Substitutions in a nanobody against an Oxalicibacterium GTPase

The binder covered a helix near the target's N-terminus, the loop following it, a second loop nearby and the C-terminal strand. This surface mixed nonpolar side chains with polar groups and exposed backbone. The target was a GTPase, possibly a single domain of one, from Oxalicibacterium faecigallinarum, and the binder was a 118-residue nanobody.

Target sequence: MIPTTLVTGSSSFHRDTAILSQLDPALHTAIILEGLSDGRDVFPSPDVSRIQLHRIAAGCMCCTGNLVMRVTLNRLLRSKPDRLFISVANDLHLAQLRDVLMAPPYDQYLNLTDDLRLP

Starting nanobody: QVQLVESGGGLVQAGGSLRLSCAASGSTSGISLMGWYRQAPGKQRDFLAVINRYGLKLYADSVKGRFTISRDNAKNTAYLQMNSLKVEDTAVYYCAAAIITGGYHDYWGQGTQVTVSS

Folding the sequences together gives this model.
Amino acid sequence: MIPTTLVTGSSSFHRDTAILSQLDPALHTAIILEGLSDGRDVFPSPDVSRIQLHRIAAGCMCCTGNLVMRVTLNRLLRSKPDRLFISVANDLHLAQLRDVLMAPPYDQYLNLTDDLRLP
Amino acid sequence: QVQLVESGGGLVQAGGSLRLSCAASGSTSGISLMGWYRQAPGKQRDFLAVINRYGLKLYADSVKGRFTISRDNAKNTAYLQMNSLKVEDTAVYYCAAAIITGGYHDYWGQGTQVTVSS
Repeated sequence: MIPTTLVTGSSSFHRDTAILSQLDPALHTAIILEGLSDGRDVFPSPDVSRIQLHRIAAGCMCCTGNLVMRVTLNRLLRSKPDRLFISVANDLHLAQLRDVLMAPPYDQYLNLTDDLRLP
Repeated sequence: QVQLVESGGGLVQAGGSLRLSCAASGSTSGISLMGWYRQAPGKQRDFLAVINRYGLKLYADSVKGRFTISRDNAKNTAYLQMNSLKVEDTAVYYCAAAIITGGYHDYWGQGTQVTVSS
């Protein structure tokens, strides 16, 4: 099962930095980022690293039964990553997101770890 | 608590080199990320480089190719090798460390002055 960590709070820069602190370059790591890039991309280019980066528009992670999130998860699970980080810009629907990740079919693939909650 | 002490700053001629050191003490086993920043008078603090515990390094574009970050985990020390220094590199250089376990916490050193003369 894939260790999966939700990263919440603070700014997008601090959430990106927190993920970077946990990155093992020997692993295939998938990262889902909520929100648009501000032009300061801190992650290595995907074509020279073992990182899969997926961006979801702000607010789209929770809408319409989490449809955008489910499509993104289904695509990234086909590549069988070793590690998953999900950066959440808004924690208002965090419980709903956790319910999706802990329910079928994702409960067969994902193992939720303790959240990285940034102040 | 973590304390960070920078050393190695000083006056250097343009084109020269300096090596900065940042020694961490205290509860250092949780340090996930170490990095270097700088602040020139009247400017915002700028990111320069970070290194995580696995040796993954990231650099600001402005210093890529001239600066090298490294880390000695046994000594809890990070280094910044600065080559081909320019007058515009004149700043106070700050070490930072991040601990992620039990929540995000960052710690900063007091800074060390680097002055590059022409």

Numbering was sequential along each chain and followed no antibody scheme. All structures and binding effects were computed estimates and would need confirming by experiment. Each variant was built on the baseline, the best design up to that point, and compared with it.

1. L33Y replaced a CDR1 leucine that rested against Thr17 and Ser21 of the target helix. With this substitution, recognition of the target was predicted to continue about unaltered, and the baseline stayed. Tyrosine kept both contacts, binder Phe47 reached target Phe13, and binder Ile100 shifted from target Ala18 to Gln22. The ring seemed to be accommodated without net benefit.

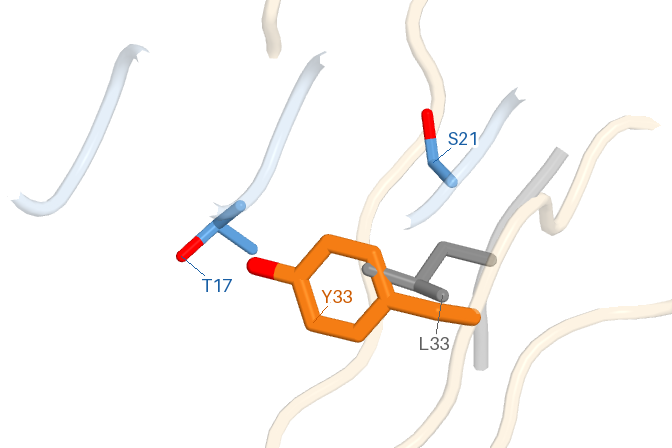
L33Y beside target Thr17 and Ser21, with the old side chain gray, the new one orange and target residues blue. Throughout, dashed lines are the polar contacts of just the one model drawn; a bond that most other predictions lack is treated as absent in the text.

2. Y54V and I100W were combined. Tyr54 in CDR2 had lain on the target's Leu23, Asp24 and Pro25, and Ile100 in CDR3 on target Ala18. In the modelling, the pair appeared to compromise binding and was dropped. No reliable pose emerged. Valine may have covered too little of the loop, or tryptophan may have crowded the helix.

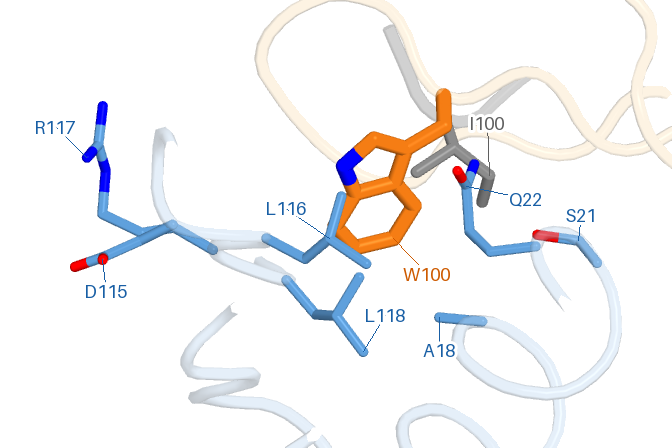
I100W laid onto the baseline's pose, near target Ala18, Ser21, Gln22 and Leu116.

3. Y54N changed the same loop-facing tyrosine, while Y104W changed a CDR3 tyrosine that only grazed target Thr17, Leu118 and Pro119. The variant's predicted affinity fell below the baseline, which was kept. Its placement was uncertain. Losing the ring at 54 was a plausible cause, though inseparable from the added bulk at 104.

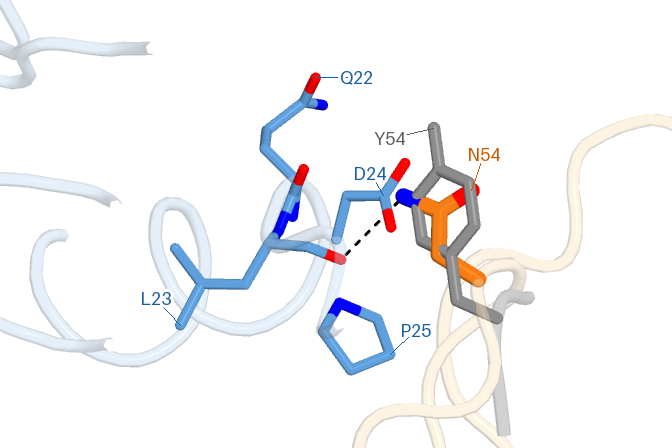
Y54N beside target Gln22, Leu23, Asp24 and Pro25.

4. S32T altered a CDR1 serine that brushed target Ser21, and Y54D put an acid in place of the ring on target Leu23 to Pro25. With both made, recognition was expected to deteriorate sharply, and neither was retained. The complex could not be modelled with confidence. A carboxylate near target Asp24 could have added repulsion to lost packing.

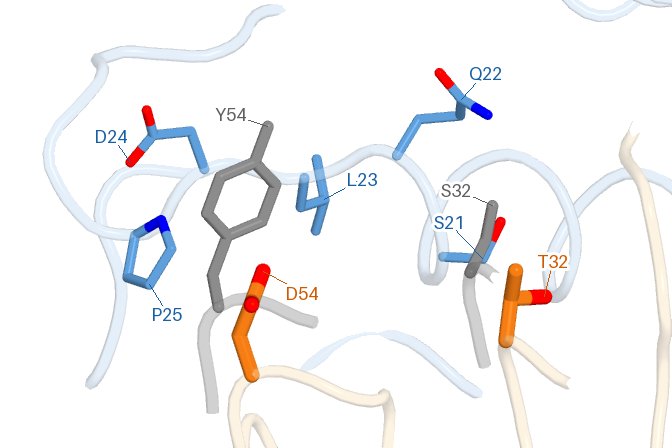
Y54D and S32T, with target Ser21, Leu23, Asp24 and Pro25.

5. N52L removed a CDR2 asparagine that hydrogen-bonded to the backbone of target Leu20 and Leu23 and touched Ser21. Y104M accompanied it, at the position skimming the target's helix and C-terminus. As computed, the pair appeared to weaken binding severely and was discarded. No dependable pose was found. Leucine's side chain cannot form those hydrogen bonds, a likely contributor.

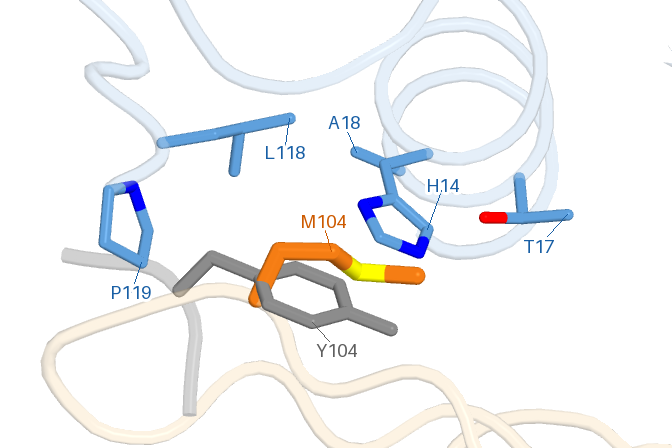
Y104M among target His14, Thr17, Leu118 and Pro119.

6. Y104R alone replaced the tyrosine that lightly touched target Thr17, Leu118 and Pro119. The variant's predicted affinity rose above the baseline, and it became the new baseline. Arginine hydrogen-bonded to target Thr17 and the backbone of His14, and leaned on Leu118. Framework Phe47 also met target Phe13. A long chain tipped with hydrogen-bond donors apparently reached partners that the ring had missed.

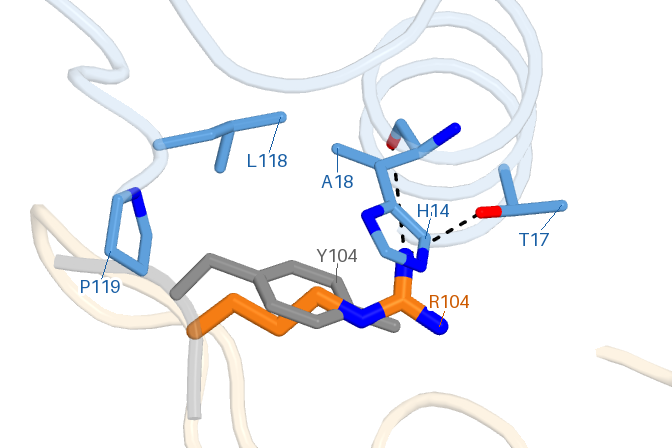
Y104R among target His14, Thr17, Ala18 and Leu118.

7. Y54G removed the side chain lying across target Leu23, Asp24 and Pro25. Without it, recognition was predicted to deteriorate greatly, so tyrosine stayed. Glycine only brushed target Pro25. New contacts from binder Leu33 and Leu56 to target Leu20, and from binder Tyr37 to target Phe13, did not compensate. This lone substitution suggested that covering the loop mattered, although glycine could also have loosened CDR2.

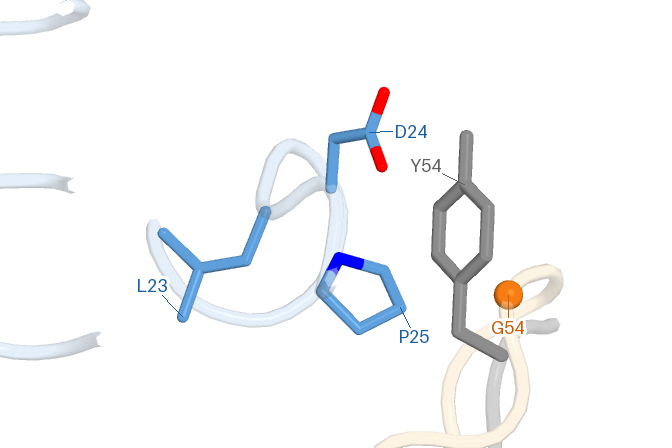
Y54G beside target Leu23, Asp24 and Pro25.

8. L56P, L58I and G102P were made together. Leu56 had touched target Leu23 and Pro25, Leu58 had touched target Val42, and Gly102 had formed a backbone hydrogen bond with target Arg117. In the calculations, the trio appeared to damage binding badly and was rejected. The pose was unresolved. Proline restricts the backbone and lacks an amide hydrogen, so either proline could have disrupted its loop.

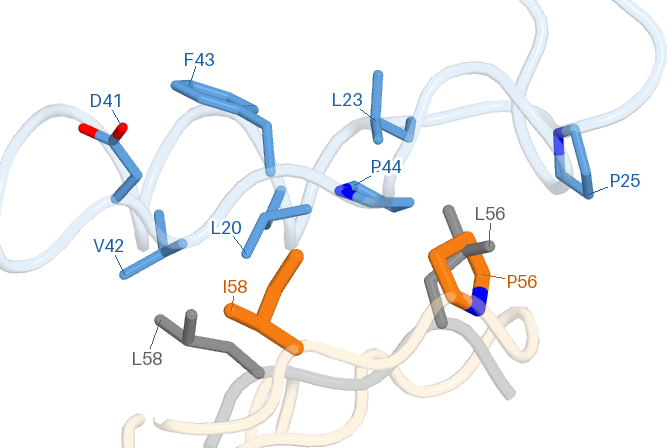
L58I and L56P near target Leu20, Leu23, Pro25 and Val42.

9. K57T and L58M changed neighbours in CDR2. Lys57 had no steady target contact, and Leu58 sat against target Val42. The variant's predicted affinity climbed far above the baseline, and both substitutions were carried forward. Met58 spread over target Asp16, Leu20, Val42 and Phe43, while Thr57 grazed target Leu20 and Pro44. Binder Leu33 and Asn52 gained contact with target Leu20, and binder Tyr37 with target Phe13. Flexible methionine probably fitted between helix and loop better than branched leucine, but neither substitution was tested alone.

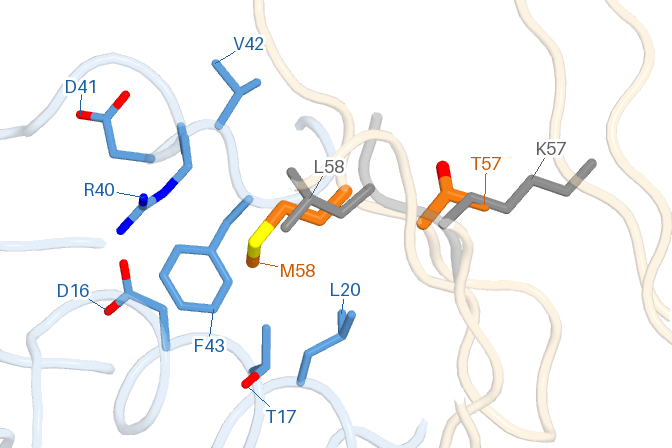
L58M and K57T near target Asp16, Leu20, Val42 and Phe43.

10. L33T shortened the leucine that now contacted target Thr17, Leu20 and Ser21. With threonine there, recognition was expected to deteriorate steeply, and the baseline was unchanged. No trustworthy pose resulted. The shorter, more polar side chain probably could not span that face of the helix.

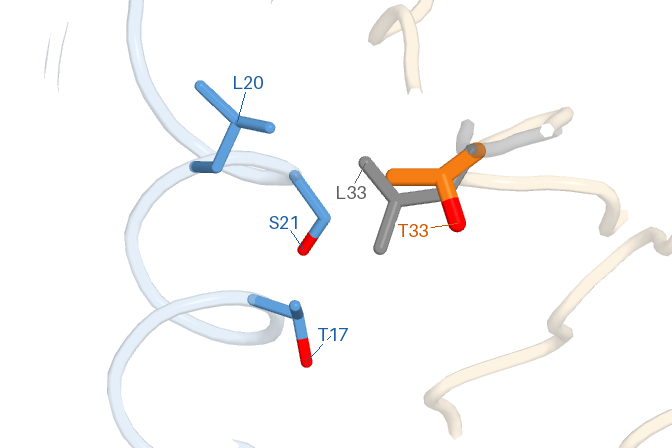
L33T facing target Thr17, Leu20 and Ser21.

11. L33T, at the same helix contact, was paired with L56I, whose leucine touched target Leu23, Pro25, Pro44 and Ser49. As modelled, the pair appeared to compromise binding heavily and was set aside. Thr33 kept only target Ser21, and Ile56 lost target Ser49. L33T had been similarly costly alone, so the isoleucine's own effect remained unclear.

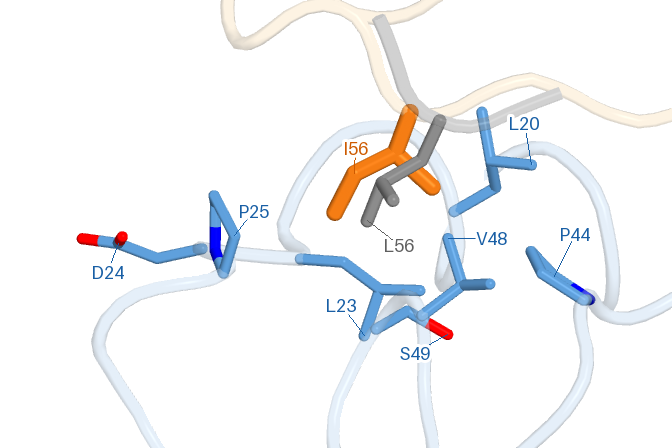
L56I among target Leu23, Pro25, Pro44 and Ser49.

12. Y54L, T57K and G103S were combined. Tyr54 had covered target Leu23 to Pro25, Thr57 had grazed target Leu20 and Pro44, and Gly103 had no steady partner. The variant's predicted affinity sank below the baseline, and it was not adopted. Leu54 lost target Leu23, Lys57 made no lasting contact, and Ser103 brushed target Arg117 and Pro119. Binder Met58 lost target Asp16, binder Leu56 lost Pro44, and binder Asn52 traded Leu20 for Ser21. Thinner CDR2 packing was a likely explanation.

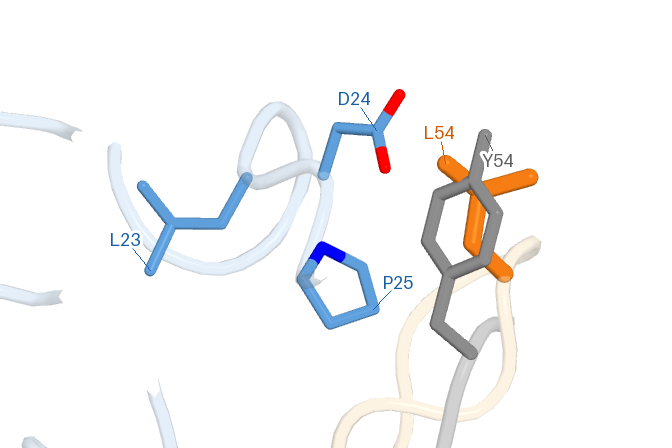
Y54L beside target Leu23, Asp24 and Pro25.

13. Y54W enlarged the ring on target Leu23, Asp24 and Pro25. With tryptophan there, recognition was predicted to remain about the same, and tyrosine was retained. Trp54 kept all three contacts. Binder Met58 reached target Arg40, binder Asp61 met target Gly39, and binder Tyr59 formed a backbone hydrogen bond with target Asp41, all without clear gain. Either aromatic seemed sufficient to cover the loop.

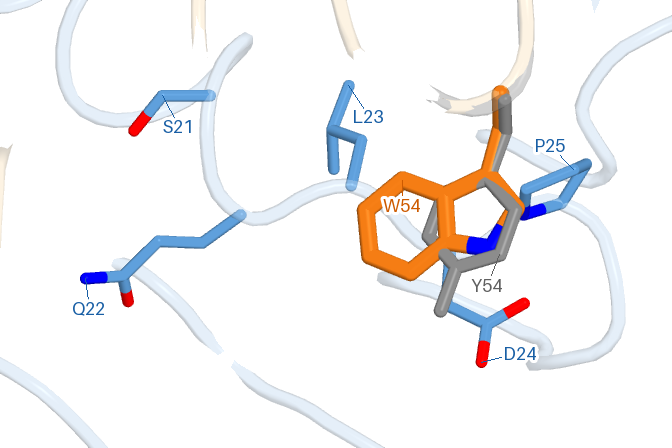
Y54W beside target Ser21, Leu23, Asp24 and Pro25.

14. N52W and R104M replaced two hydrogen-bonding residues. Asn52 had bonded to the backbone of target Leu20 and Leu23, and Arg104 to target Thr17 and the His14 backbone. By computation, the pair appeared to undermine binding severely and was dropped. The model gave no convincing pose. Neither replacement was likely to reproduce those bonds.

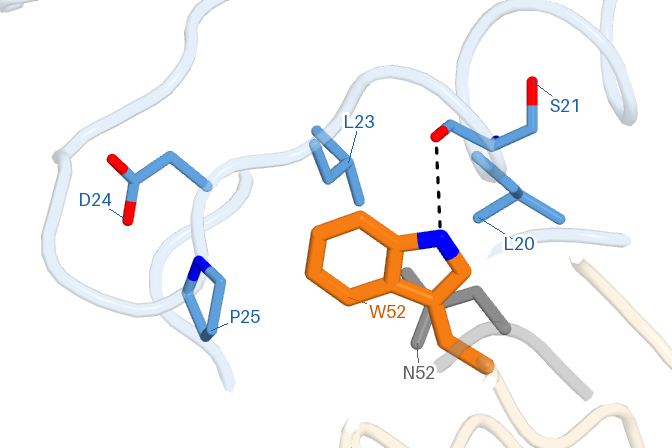
N52W near target Leu20, Ser21, Leu23 and Pro25.

15. N52W, at the same backbone-binding position, was joined by I100H. Ile100 had touched target Ala18, and its backbone had bonded to target Gln22. The variant's predicted affinity dropped far below the baseline, which stood. Its placement was unreliable. Tryptophan may have been too bulky at 52, though histidine's share was unknown.

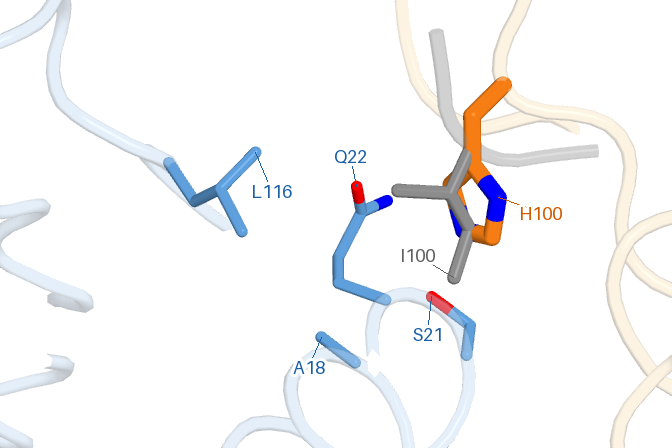
I100H laid onto the baseline's pose, near target Ala18, Ser21, Gln22 and Leu116.

16. L33Y was made on the current baseline, where the leucine touched target Thr17, Leu20 and Ser21. In this setting, recognition was expected to deteriorate sharply, and leucine stayed. No credible pose was obtained. The same substitution had been neutral in variant 1, so the closer packing around target Leu20 may since have left no room for a ring.

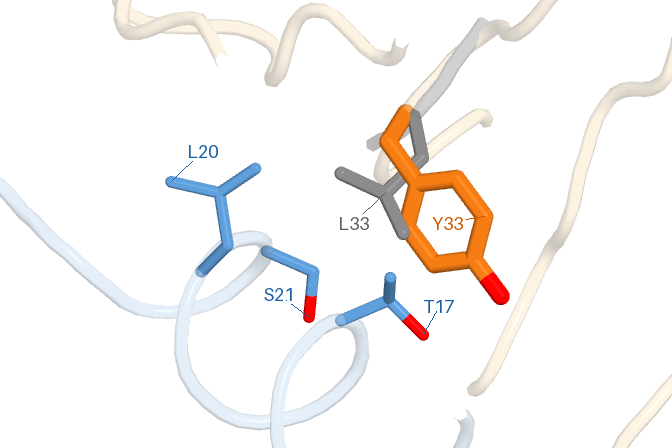
L33Y laid onto the baseline's pose, facing target Thr17, Leu20 and Ser21.

17. N52M and R104K changed the asparagine bonded to the target's Leu20 and Leu23 backbone and the arginine bonded to target His14 and Thr17. In the modelling, the pair appeared to compromise binding greatly and was rejected. The pose was again uncertain. Keeping a positive charge at 104 did not rescue the variant, but the loss of Asn52 prevented a verdict on lysine.

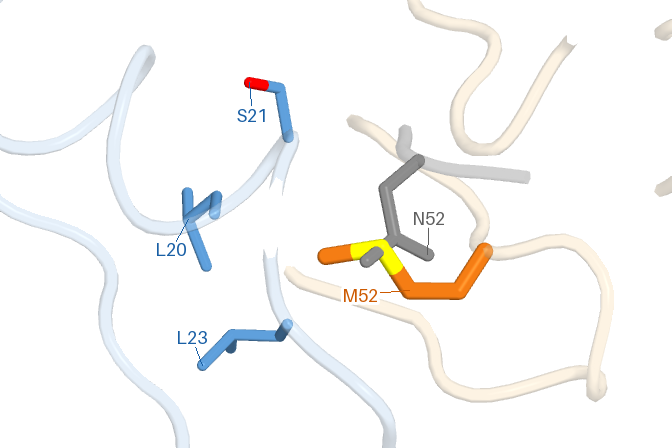
N52M near target Leu20, Ser21 and Leu23.

18. G103T, H105T and D106E changed three CDR3 residues with no steady target contact. The variant's predicted affinity rose above the baseline, and all three were adopted. Thr103 brushed target Arg117 and Leu118, Glu106 brushed target His14, and Thr105 touched nothing consistently. Binder Arg104 now packed against target His14 instead of bonding to its backbone. These light contacts did not clearly explain the gain, and no single substitution could be credited.

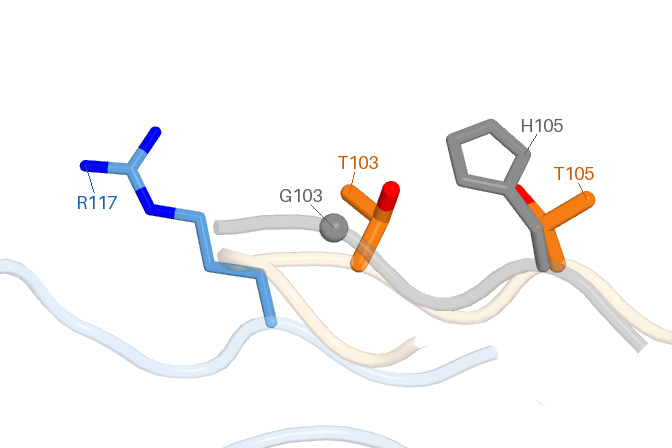
G103T and H105T, with target Arg117.

The best design overall was variant 18, carrying K57T, L58M, G103T, Y104R, H105T and D106E. Its interface was modelled with confidence, and it was predicted to bind far better than the starting nanobody.

Final nanobody: QVQLVESGGGLVQAGGSLRLSCAASGSTSGISLMGWYRQAPGKQRDFLAVINRYGLTMYADSVKGRFTISRDNAKNTAYLQMNSLKVEDTAVYYCAAAIITGTRTEYWGQGTQVTVSS

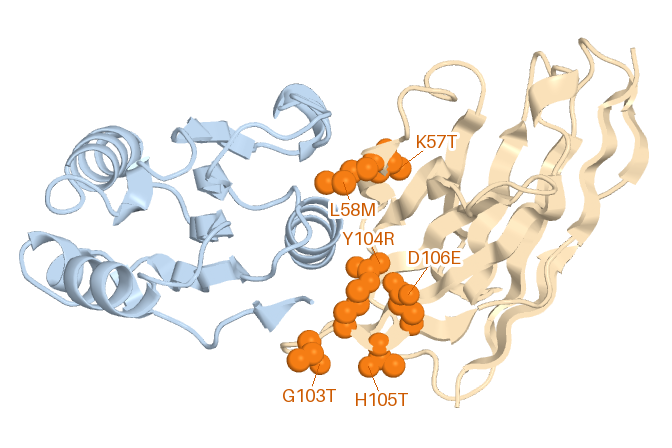
The final complex, with the target pale blue, the binder pale orange and side chains differing from the start as orange spheres.

The predictions favored nonpolar cover for the target's helix and adjoining loops: leucine at binder position 33 on target Thr17, Leu20 and Ser21, an aromatic at 54 on target Leu23 to Pro25, and methionine at 58, alongside Thr57, reaching target Leu20, Val42 and Phe43. Binder Leu56 and Ile100 added packing, and framework Tyr37 and Phe47 covered target Phe13.

The favored polar contacts ran from binder Asn52 to the target's Leu20 and Leu23 backbone, from binder Arg104 to target Thr17, and from the binder's Gly102 backbone to that of target Arg117. The predictions argued against small or non-aromatic residues at 54, and against threonine or, in the later interface, tyrosine at 33. Hydrophobic replacements for Asn52 and prolines at 56 and 102 also looked best avoided, although these were only tested alongside other substitutions.